Student: The target is a bacterial serine/threonine protein kinase, and the starting design is a 70-residue minibinder.

Target: MNPHVDKCPGCGILLPQSIAEPPSRYLASGACWQLINELEYYTLSLADPYFIHQLVVDTYGAQHTGPQTRPITTAFALIGLQLAIEKGYTGRQVQQAHMALALQQKNWPRLTMPDQTGTLTVSHGLLAGAGEPRHGRIHEWAESVWQRWAPWHNWTRDCVNRYQL

Starting design: DEARELARILERSASNPIFSRFFRLHTRVIRRIDRRDDDDDLAFLKQEPAASRVNREATERVFERFLEAQ

The two are predicted to dock like this:
Amino acid sequence: MNPHVDKCPGCGILLPQSIAEPPSRYLASGACWQLINELEYYTLSLADPYFIHQLVVDTYGAQHTGPQTRPITTAFALIGLQLAIEKGYTGRQVQQAHMALALQQKNWPRLTMPDQTGTLTVSHGLLAGAGEPRHGRIHEWAESVWQRWAPWHNWTRDCVNRYQL
Amino acid sequence: DEARELARILERSASNPIFSRFFRLHTRVIRRIDRRDDDDDLAFLKQEPAASRVNREATERVFERFLEAQ
Repeated sequence: MNPHVDKCPGCGILLPQSIAEPPSRYLASGACWQLINELEYYTLSLADPYFIHQLVVDTYGAQHTGPQTRPITTAFALIGLQLAIEKGYTGRQVQQAHMALALQQKNWPRLTMPDQTGTLTVSHGLLAGAGEPRHGRIHEWAESVWQRWAPWHNWTRDCVNRYQL
Repeated sequence: DEARELARILERSASNPIFSRFFRLHTRVIRRIDRRDDDDDLAFLKQEPAASRVNREATERVFERFLEAQ
């Protein structure tokens, strides 16, 4: 392994240095972007009726919010996490809620991401075996990110109620 | 340990041509959406990603059609 290790500016995971360049919406290292693509490749290959892919997308977005992230991206990630974790929505239900919400409101405040030190990262899911073990770990990762956003929990719940999601 | 296992995942991904194509195409799609400065930002939310069908079929040509359908 190359001796150079980079800390992901979003989630803080320490990974080998990589030349990959993440899209501007994600405050992430190149190696972290490679790992989330491994996880998304896995979840997009599933024919699961619950569409756990949506949870992965929202968790990663909430954990990689930076100055170049559009405000709507972070807001929708948080709303998706609240719906999934607190209201038991499937990924398909979250997707439907996101589409309905976009028709009701286009303008969202810029939310500052809380410090992610000590939260779980994309590695938590990837280091588990495929299937139920990995899916359980994805839920744990999502819960850890949601808990870190505690200062915005009430704001998020109010949004869900206001827009009848 | 976990650091070595993550490094192995990254190395295997870099040498896997199917994953490498997925990685490049997915990154390009996200960047295209990020460059949009209009209400079409949410158009991609209305469509199920065809990548789940592409993975089941496991062909390069099918994934390229996925991008055309977006």

How does the binder sit?

Tutor: Its first helix lays Leu6, Ile9 and Leu10 against a target patch that includes Leu15, Leu35, Glu38 and Leu127. Its second sets Phe19, Phe22, Phe23 and His26 along the target's helical stretch from Trp33 to Leu44, and its third reaches target Phe76, Arg92 and Ala102. These structures are computed, so every binding effect is a prediction rather than a measurement. Each candidate is built on the running best and replaces it only if predicted to bind better.

Student: Binder Glu5, in helix 1, rests against target Leu127. Is binding better after E5R, or not?

Tutor: It's predicted to be far worse. No reliable bound arrangement emerges, and that contact alone doesn't explain why.

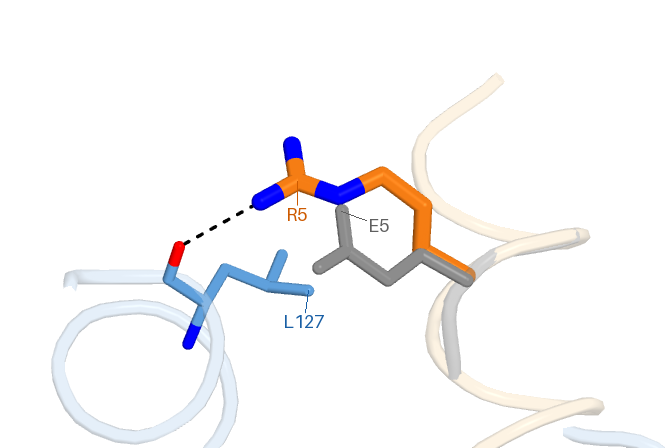
E5R beside target Leu127, with the old side chain gray, the new one orange and target residues blue. Here and below, any dashes link polar atoms that lie close in one sampled model; the description keeps to bonds found in a majority of the models.

Student: Binder Glu48, in helix 3, forms a salt bridge with target Arg92. Does E48Y improve binding?

Tutor: No, predicted binding falls sharply, with no dependable pose. A bulky, neutral ring may suit this charged spot poorly.

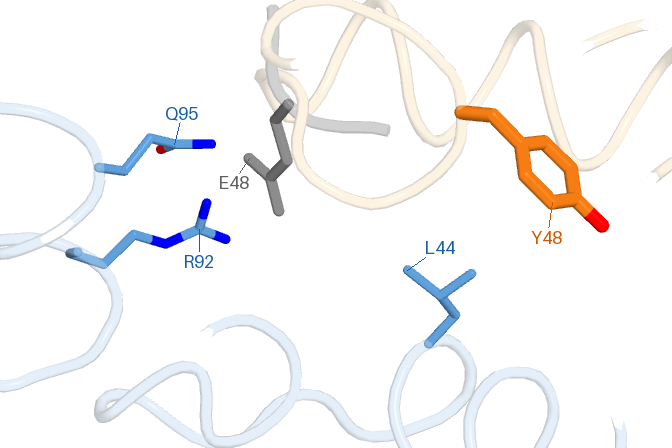
E48Y laid onto the earlier pose, near target Leu44, Arg92 and Gln95.

Student: Binder Phe19, Phe23, His26 and Thr27 together cover target Trp33, Gln34, Asn37, Glu38, Glu40 and Tyr41. Does F19K+F23Y+H26R+T27Y give better affinity than the running best?

Tutor: No, much poorer predicted affinity, and the binder's placement is uncertain. New charges and larger groups may disrupt this face, though no single replacement can be blamed.

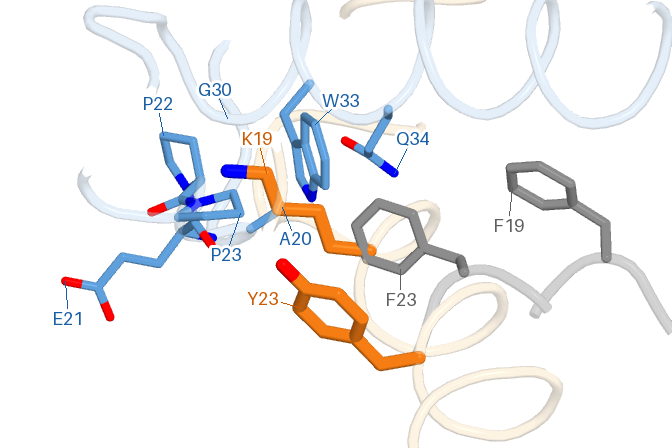
F23Y and F19K laid onto the earlier pose, near target Glu21, Pro23, Trp33 and Gln34.

Student: Binder Glu2, in helix 1, also leans on target Leu127. Would E2R make the binder better?

Tutor: Probably not; it looks far worse in the model, which finds no convincing pose. The contacts offer no clear reason.

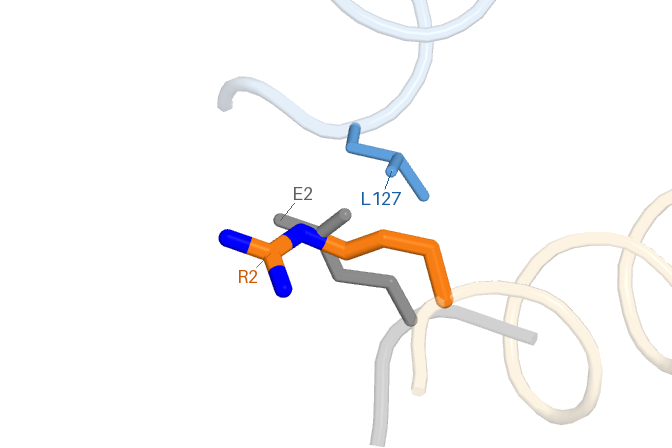
E2R beside target Leu127.

Student: Binder Phe23 lies against target Trp33, Gln34 and Asn37. Is F23L worth synthesizing for tighter binding?

Tutor: Likely yes: predicted binding improves, making this the running best. Leu23 still meets Trp33 and Asn37, while binder Leu10 gains contact with target Leu15 and Ala31 and a backbone hydrogen bond to Gln34. The smaller side chain may let helix 1 settle closer.

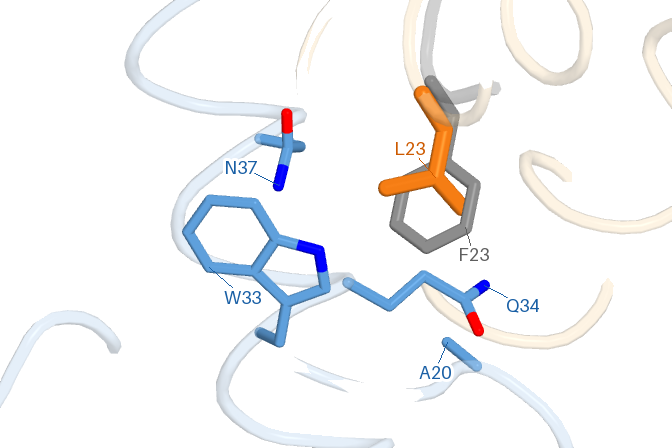
F23L among target Ala20, Trp33, Gln34 and Asn37.

Student: With Leu23 in place, binder Glu5 still touches target Leu127. Would you expect E5R to destabilise this complex?

Tutor: No, predicted stability stays about the same, so Glu5 stays. Arg5 touches Leu127 and hydrogen-bonds to its backbone without evident benefit. A replacement's effect can depend on the sequence around it.

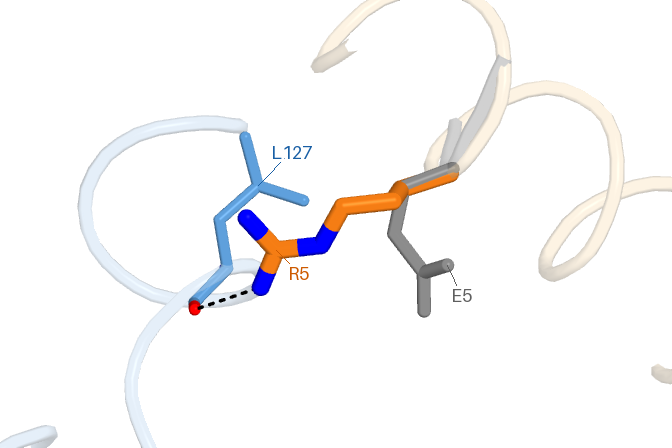
E5R next to target Leu127.

Student: Binder Phe22 sits against target Asn37, Tyr41 and Leu44. Is binding better after F22V, or not?

Tutor: It's predicted to be much worse, with no settled pose. Valine is probably too short to cover the ring's patch.

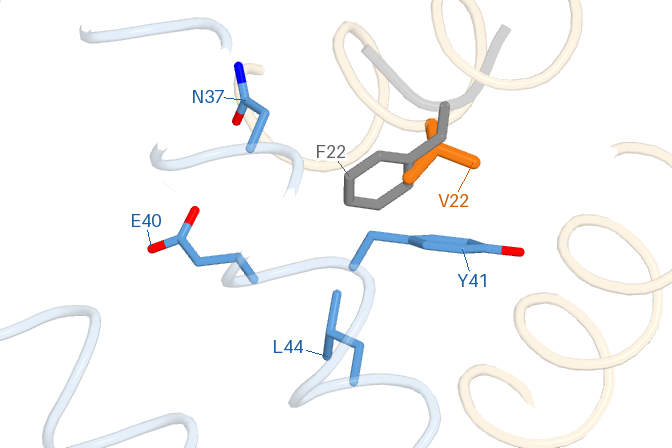
F22V facing target Asn37, Glu40, Tyr41 and Leu44.

Student: Binder Thr59, in helix 3, only grazes target Leu44. Does T59V help binding?

Tutor: No, modelled binding is worse. Val59 rests on Leu44, and binder Asp39 and Arg56 reach target Ile72 and Tyr41, respectively. These added contacts don't explain the decline.

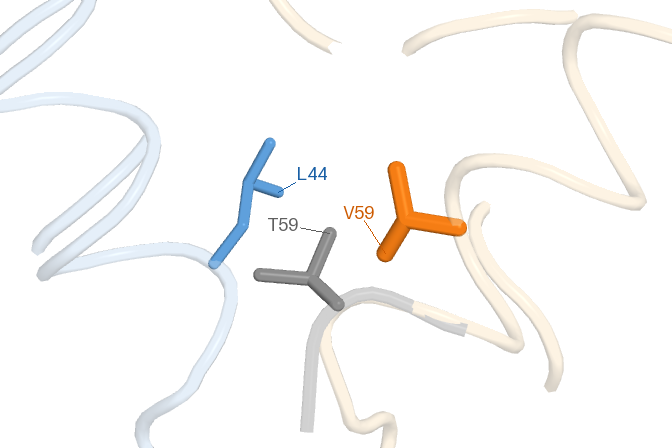
T59V near target Leu44, with the old binder laid onto the new pose.

Student: Binder Ala14 brushes target Gln34, and binder Leu42 brushes Ala102. Phe22 covers the Tyr41 patch, and Ile30 meets target Pro23 and Arg25. Does A14Q+F22L+I30T+L42I raise affinity?

Tutor: No, predicted affinity is far poorer, without a trustworthy pose. Shrinking residues 22 and 30 may weaken helix 2's packing, but their effects aren't isolated.

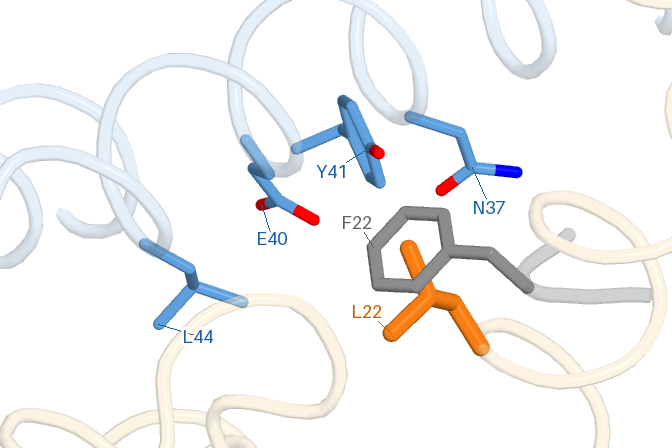
F22L facing target Asn37, Glu40, Tyr41 and Leu44.

Student: Binder Leu10 nestles among target Leu15, Pro16, Ala31, Gln34 and Leu35. Glu2 touches target Leu127, Phe22 covers its patch, and Leu45 skims target His98. Would E2K+L10P+F22Y+L45M be better?

Tutor: Probably not; predicted binding is far worse and the placement unresolved. Proline could break helix 1, although the other replacements may contribute.

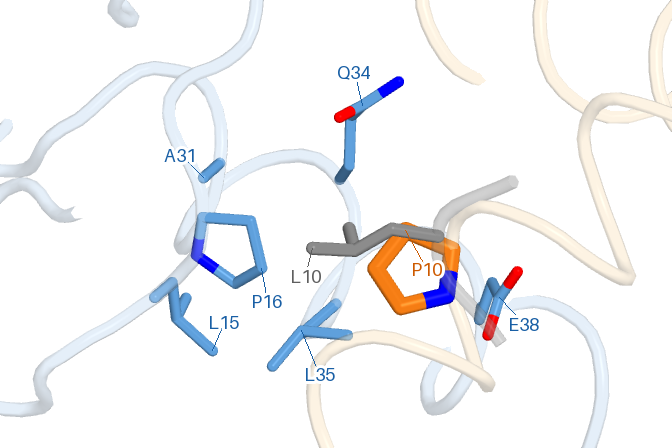
L10P among target Leu15, Pro16, Ala31, Gln34 and Leu35.

Student: Binder Arg31 bonds with target Glu21 and touches Pro23. Loop residue Asp39 grazes target Lys106, Phe44 has no steady partner, and Arg56 sits near the like charge of target Arg92. Is R31A+D39E+F44L+R56E worth making?

Tutor: No, it's expected to bind worse. The binder shifts, Ala31 only brushes target Ser24, and the other new residues make no lasting contact. Losing Arg31's salt bridge may outweigh any relief from repulsion.

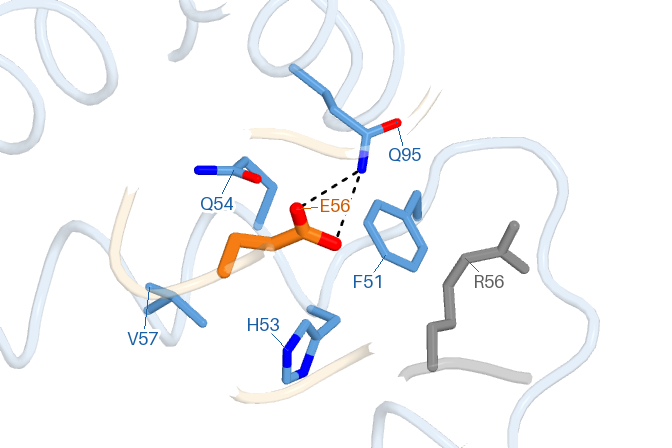
R56E near target Phe51, His53, Gln54, Val57 and Gln95, with the old binder laid onto the new pose.

Student: Binder Ile9 lies against target Glu38. In helix 3, Leu45 skims target His98, while Glu48 and Ala69 currently lack steady partners. Would I9R+L45V+E48R+A69D destabilise the complex?

Tutor: No, it's predicted to be stabilised, and this becomes the running best. Arg9 forms a salt bridge with target Glu38 and hydrogen-bonds to Leu126's backbone, despite target Arg134 nearby. Arg48 pairs with target Asp58 and hydrogen-bonds to His98. Val45 meets target Met99, and Asp69 stays free. Binder Ala7 gains target Pro16, while Ser13 loses target Glu38. The new charge pairs plausibly help, but the credit belongs to the whole set.

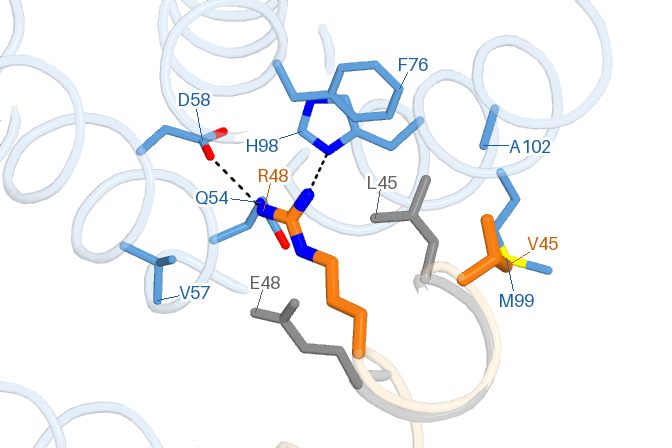
E48R and L45V near target Asp58, Phe76, His98 and Met99.

Student: Binder Thr59 now touches target Tyr41. Is binding better after T59V here?

Tutor: No, it's predicted to be worse. Val59 contacts target Leu44 instead, and binder Ser13 regains target Glu38. Valine loses in both backgrounds, so threonine's hydroxyl may suit this site better.

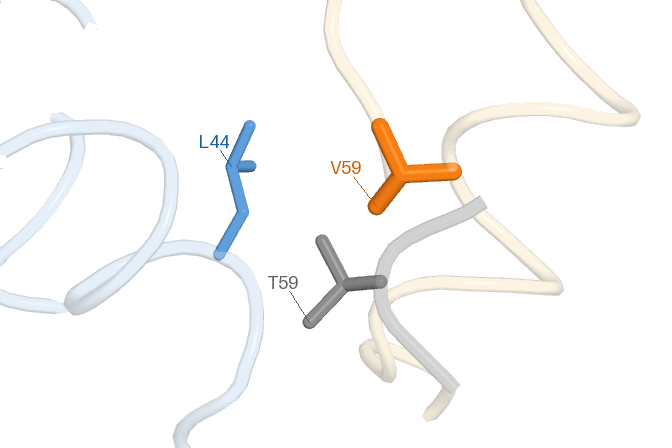
T59V beside target Leu44, with the old binder laid onto the new pose.

Student: Binder Thr27 hydrogen-bonds to target Trp33, and Val62 rests on target Tyr41. Binder Ala14 and Asp39 just reach target Gln34 and Lys106. Does A14G+T27G+D39E+V62W improve binding?

Tutor: No, computed binding drops steeply, leaving no clear pose. The glycines may loosen the helices, and tryptophan may crowd Tyr41.

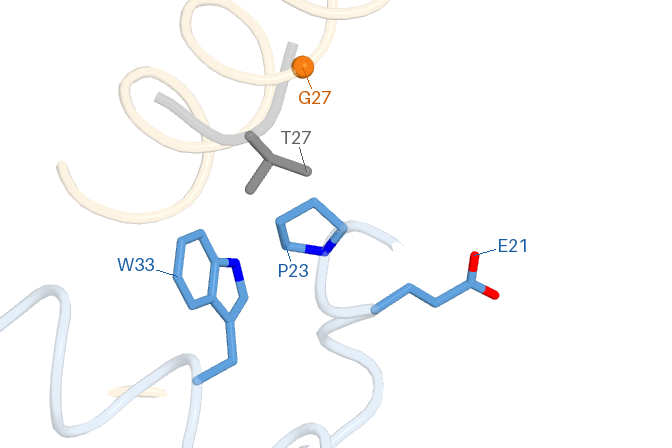
T27G laid onto the earlier pose, near target Glu21, Pro23 and Trp33.

Student: Binder Arg9 links target Glu38 and Leu126, and Leu10 fills the patch around target Leu35. Ile33 grazes target Arg25 and Arg70, while binder Glu64 has no steady partner. Does R9L+L10F+I33L+E64K give better affinity?

Tutor: No, far poorer predicted affinity, with no reliable placement. Lost polar bonds and crowding at position 10 are both possible causes.

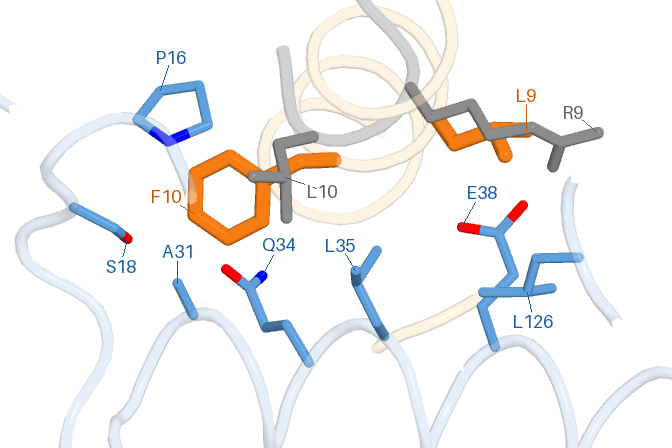
L10F and R9L near target Pro16, Gln34, Leu35, Glu38 and Leu126.

Student: Alongside Leu10's patch, binder Ser13 hydrogen-bonds to target Gln34. Arg31 pairs with target Glu21, and Arg36 makes a backbone hydrogen bond with target Arg70. Would L10F+S13N+R31V+R36E be an improvement?

Tutor: Probably not; the prediction is much worse and the pose uncertain. Both candidates carrying Phe10 fare badly, suggesting limited room, but neither tests it alone.

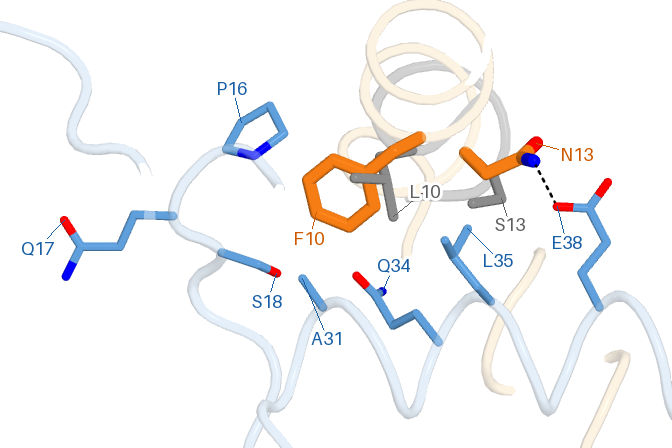
L10F and S13N near target Pro16, Ala31, Gln34, Leu35 and Glu38.

Student: Binder Leu42, in helix 3, now has no lasting target contact. Is L42V worth synthesizing?

Tutor: No, it's predicted to bind worse. Val42 has no steady partner either, yet the binder moves, bringing Ser13 to target Glu38 and Arg56 to target Tyr41. Valine favors helices less than leucine does, so the effect may come through the binder's own shape.

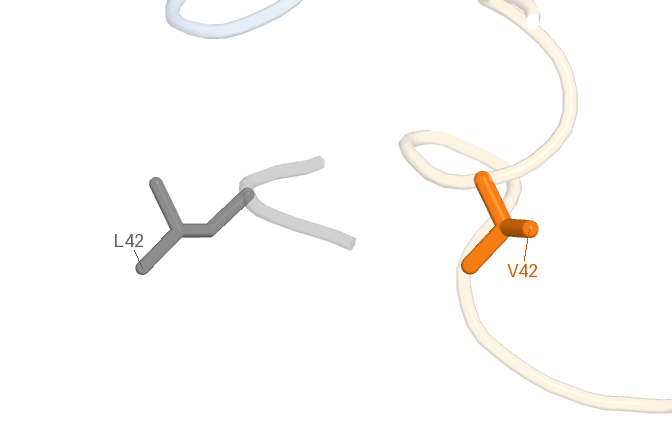
L42V, with the old binder laid onto the new pose and no target residue close enough to draw.

Student: Binder Arg9 bonds to target Glu38 and the backbone of Leu126. Would R9L alone destabilise the complex?

Tutor: Yes, severely, by the prediction. Leu9 touches target Leu35, Glu38 and Leu126 but lacks the polar bonds. The pose changes, and helix 2 loses packing against target Trp33, Arg25 and Pro23. Arginine probably anchors this version of the binder, though earlier ones managed with isoleucine.

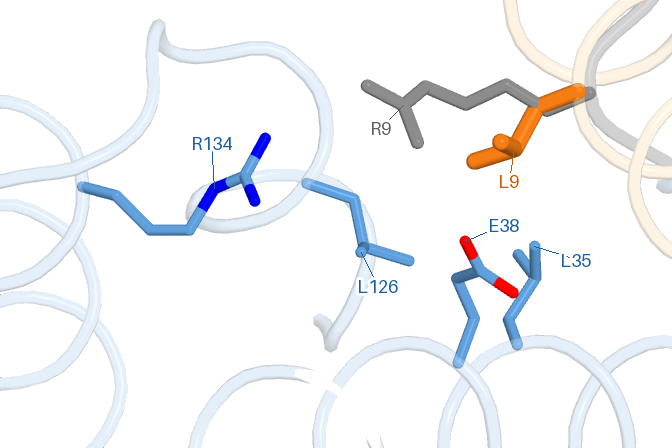
R9L among target Leu35, Glu38, Leu126 and Arg134.

Student: Binder Phe63, in helix 3, lies against target Tyr41. Is binding better after F63Y, or not?

Tutor: It's predicted to be far worse. Tyr63 keeps no steady target contact, the binder shifts, and its Leu23 leaves target Trp33. The added hydroxyl may be hard to accommodate in a snug nonpolar space.

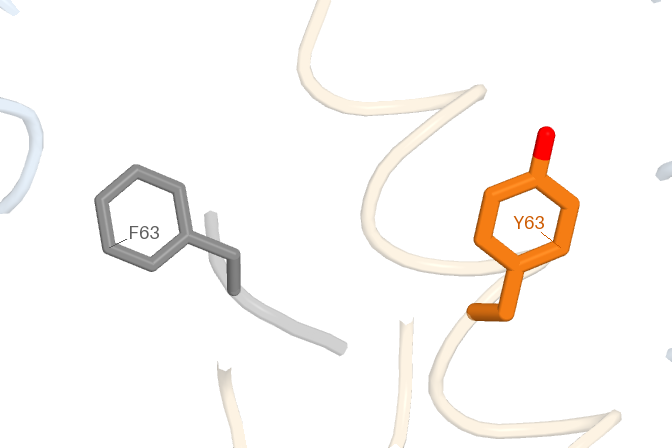
F63Y, with the old binder laid onto the new pose and no target residue near enough to show.

Student: Which design comes out best overall?

Tutor: The one carrying F23L and I9R+L45V+E48R+A69D. It has a confidently modelled interface and is predicted to bind far better than the start.

Final design: DEARELARRLERSASNPIFSRFLRLHTRVIRRIDRRDDDDDLAFVKQRPAASRVNREATERVFERFLEDQ

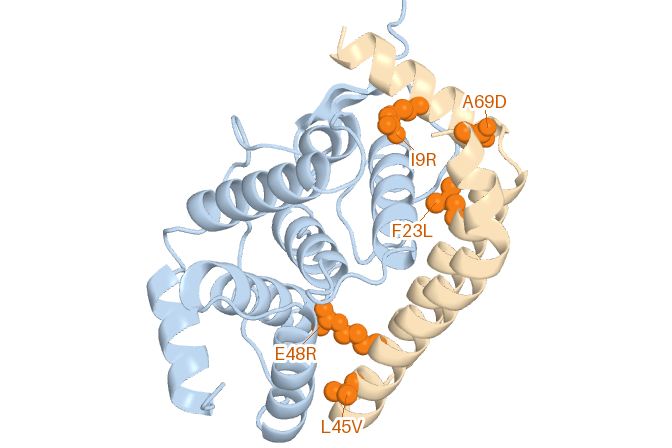
The final complex, with the target pale blue, the binder pale orange and side chains that differ from the start as orange spheres.

Student: So what does this target want from a binder?

Tutor: The predictions favor well-fitted nonpolar side chains flanked by complementary charges. On helix 1, that means Leu6 and Leu10 against the patch around target Leu15, with Arg9 reaching target Glu38 and Leu126.

On helix 2, they favor phenylalanine at 22 over target Tyr41 and Leu44, but the smaller leucine at 23 beside target Trp33. Binder Phe19 and Ile30 add packing, His26 and Thr27 supply hydrogen bonds, and Arg31 and Asp34 pair with target Glu21 and Arg25.

On helix 3, they favor Thr59, Val62 and Phe63 around target Tyr41. Binder Val45 against target Met99 and Arg48 opposite target Asp58 also feature, though their benefit is seen only within a group.

They disfavor valine at binder positions 22, 42 and 59, leucine at 9 and tyrosine at 63, as well as arginine at 2 and tyrosine at 48 in the starting design. Proline or glycine in the helices and a ring at 10 look risky, on evidence from combined replacements only. Here even a conservative replacement can cost predicted affinity, and extra contacts alone don't guarantee a gain.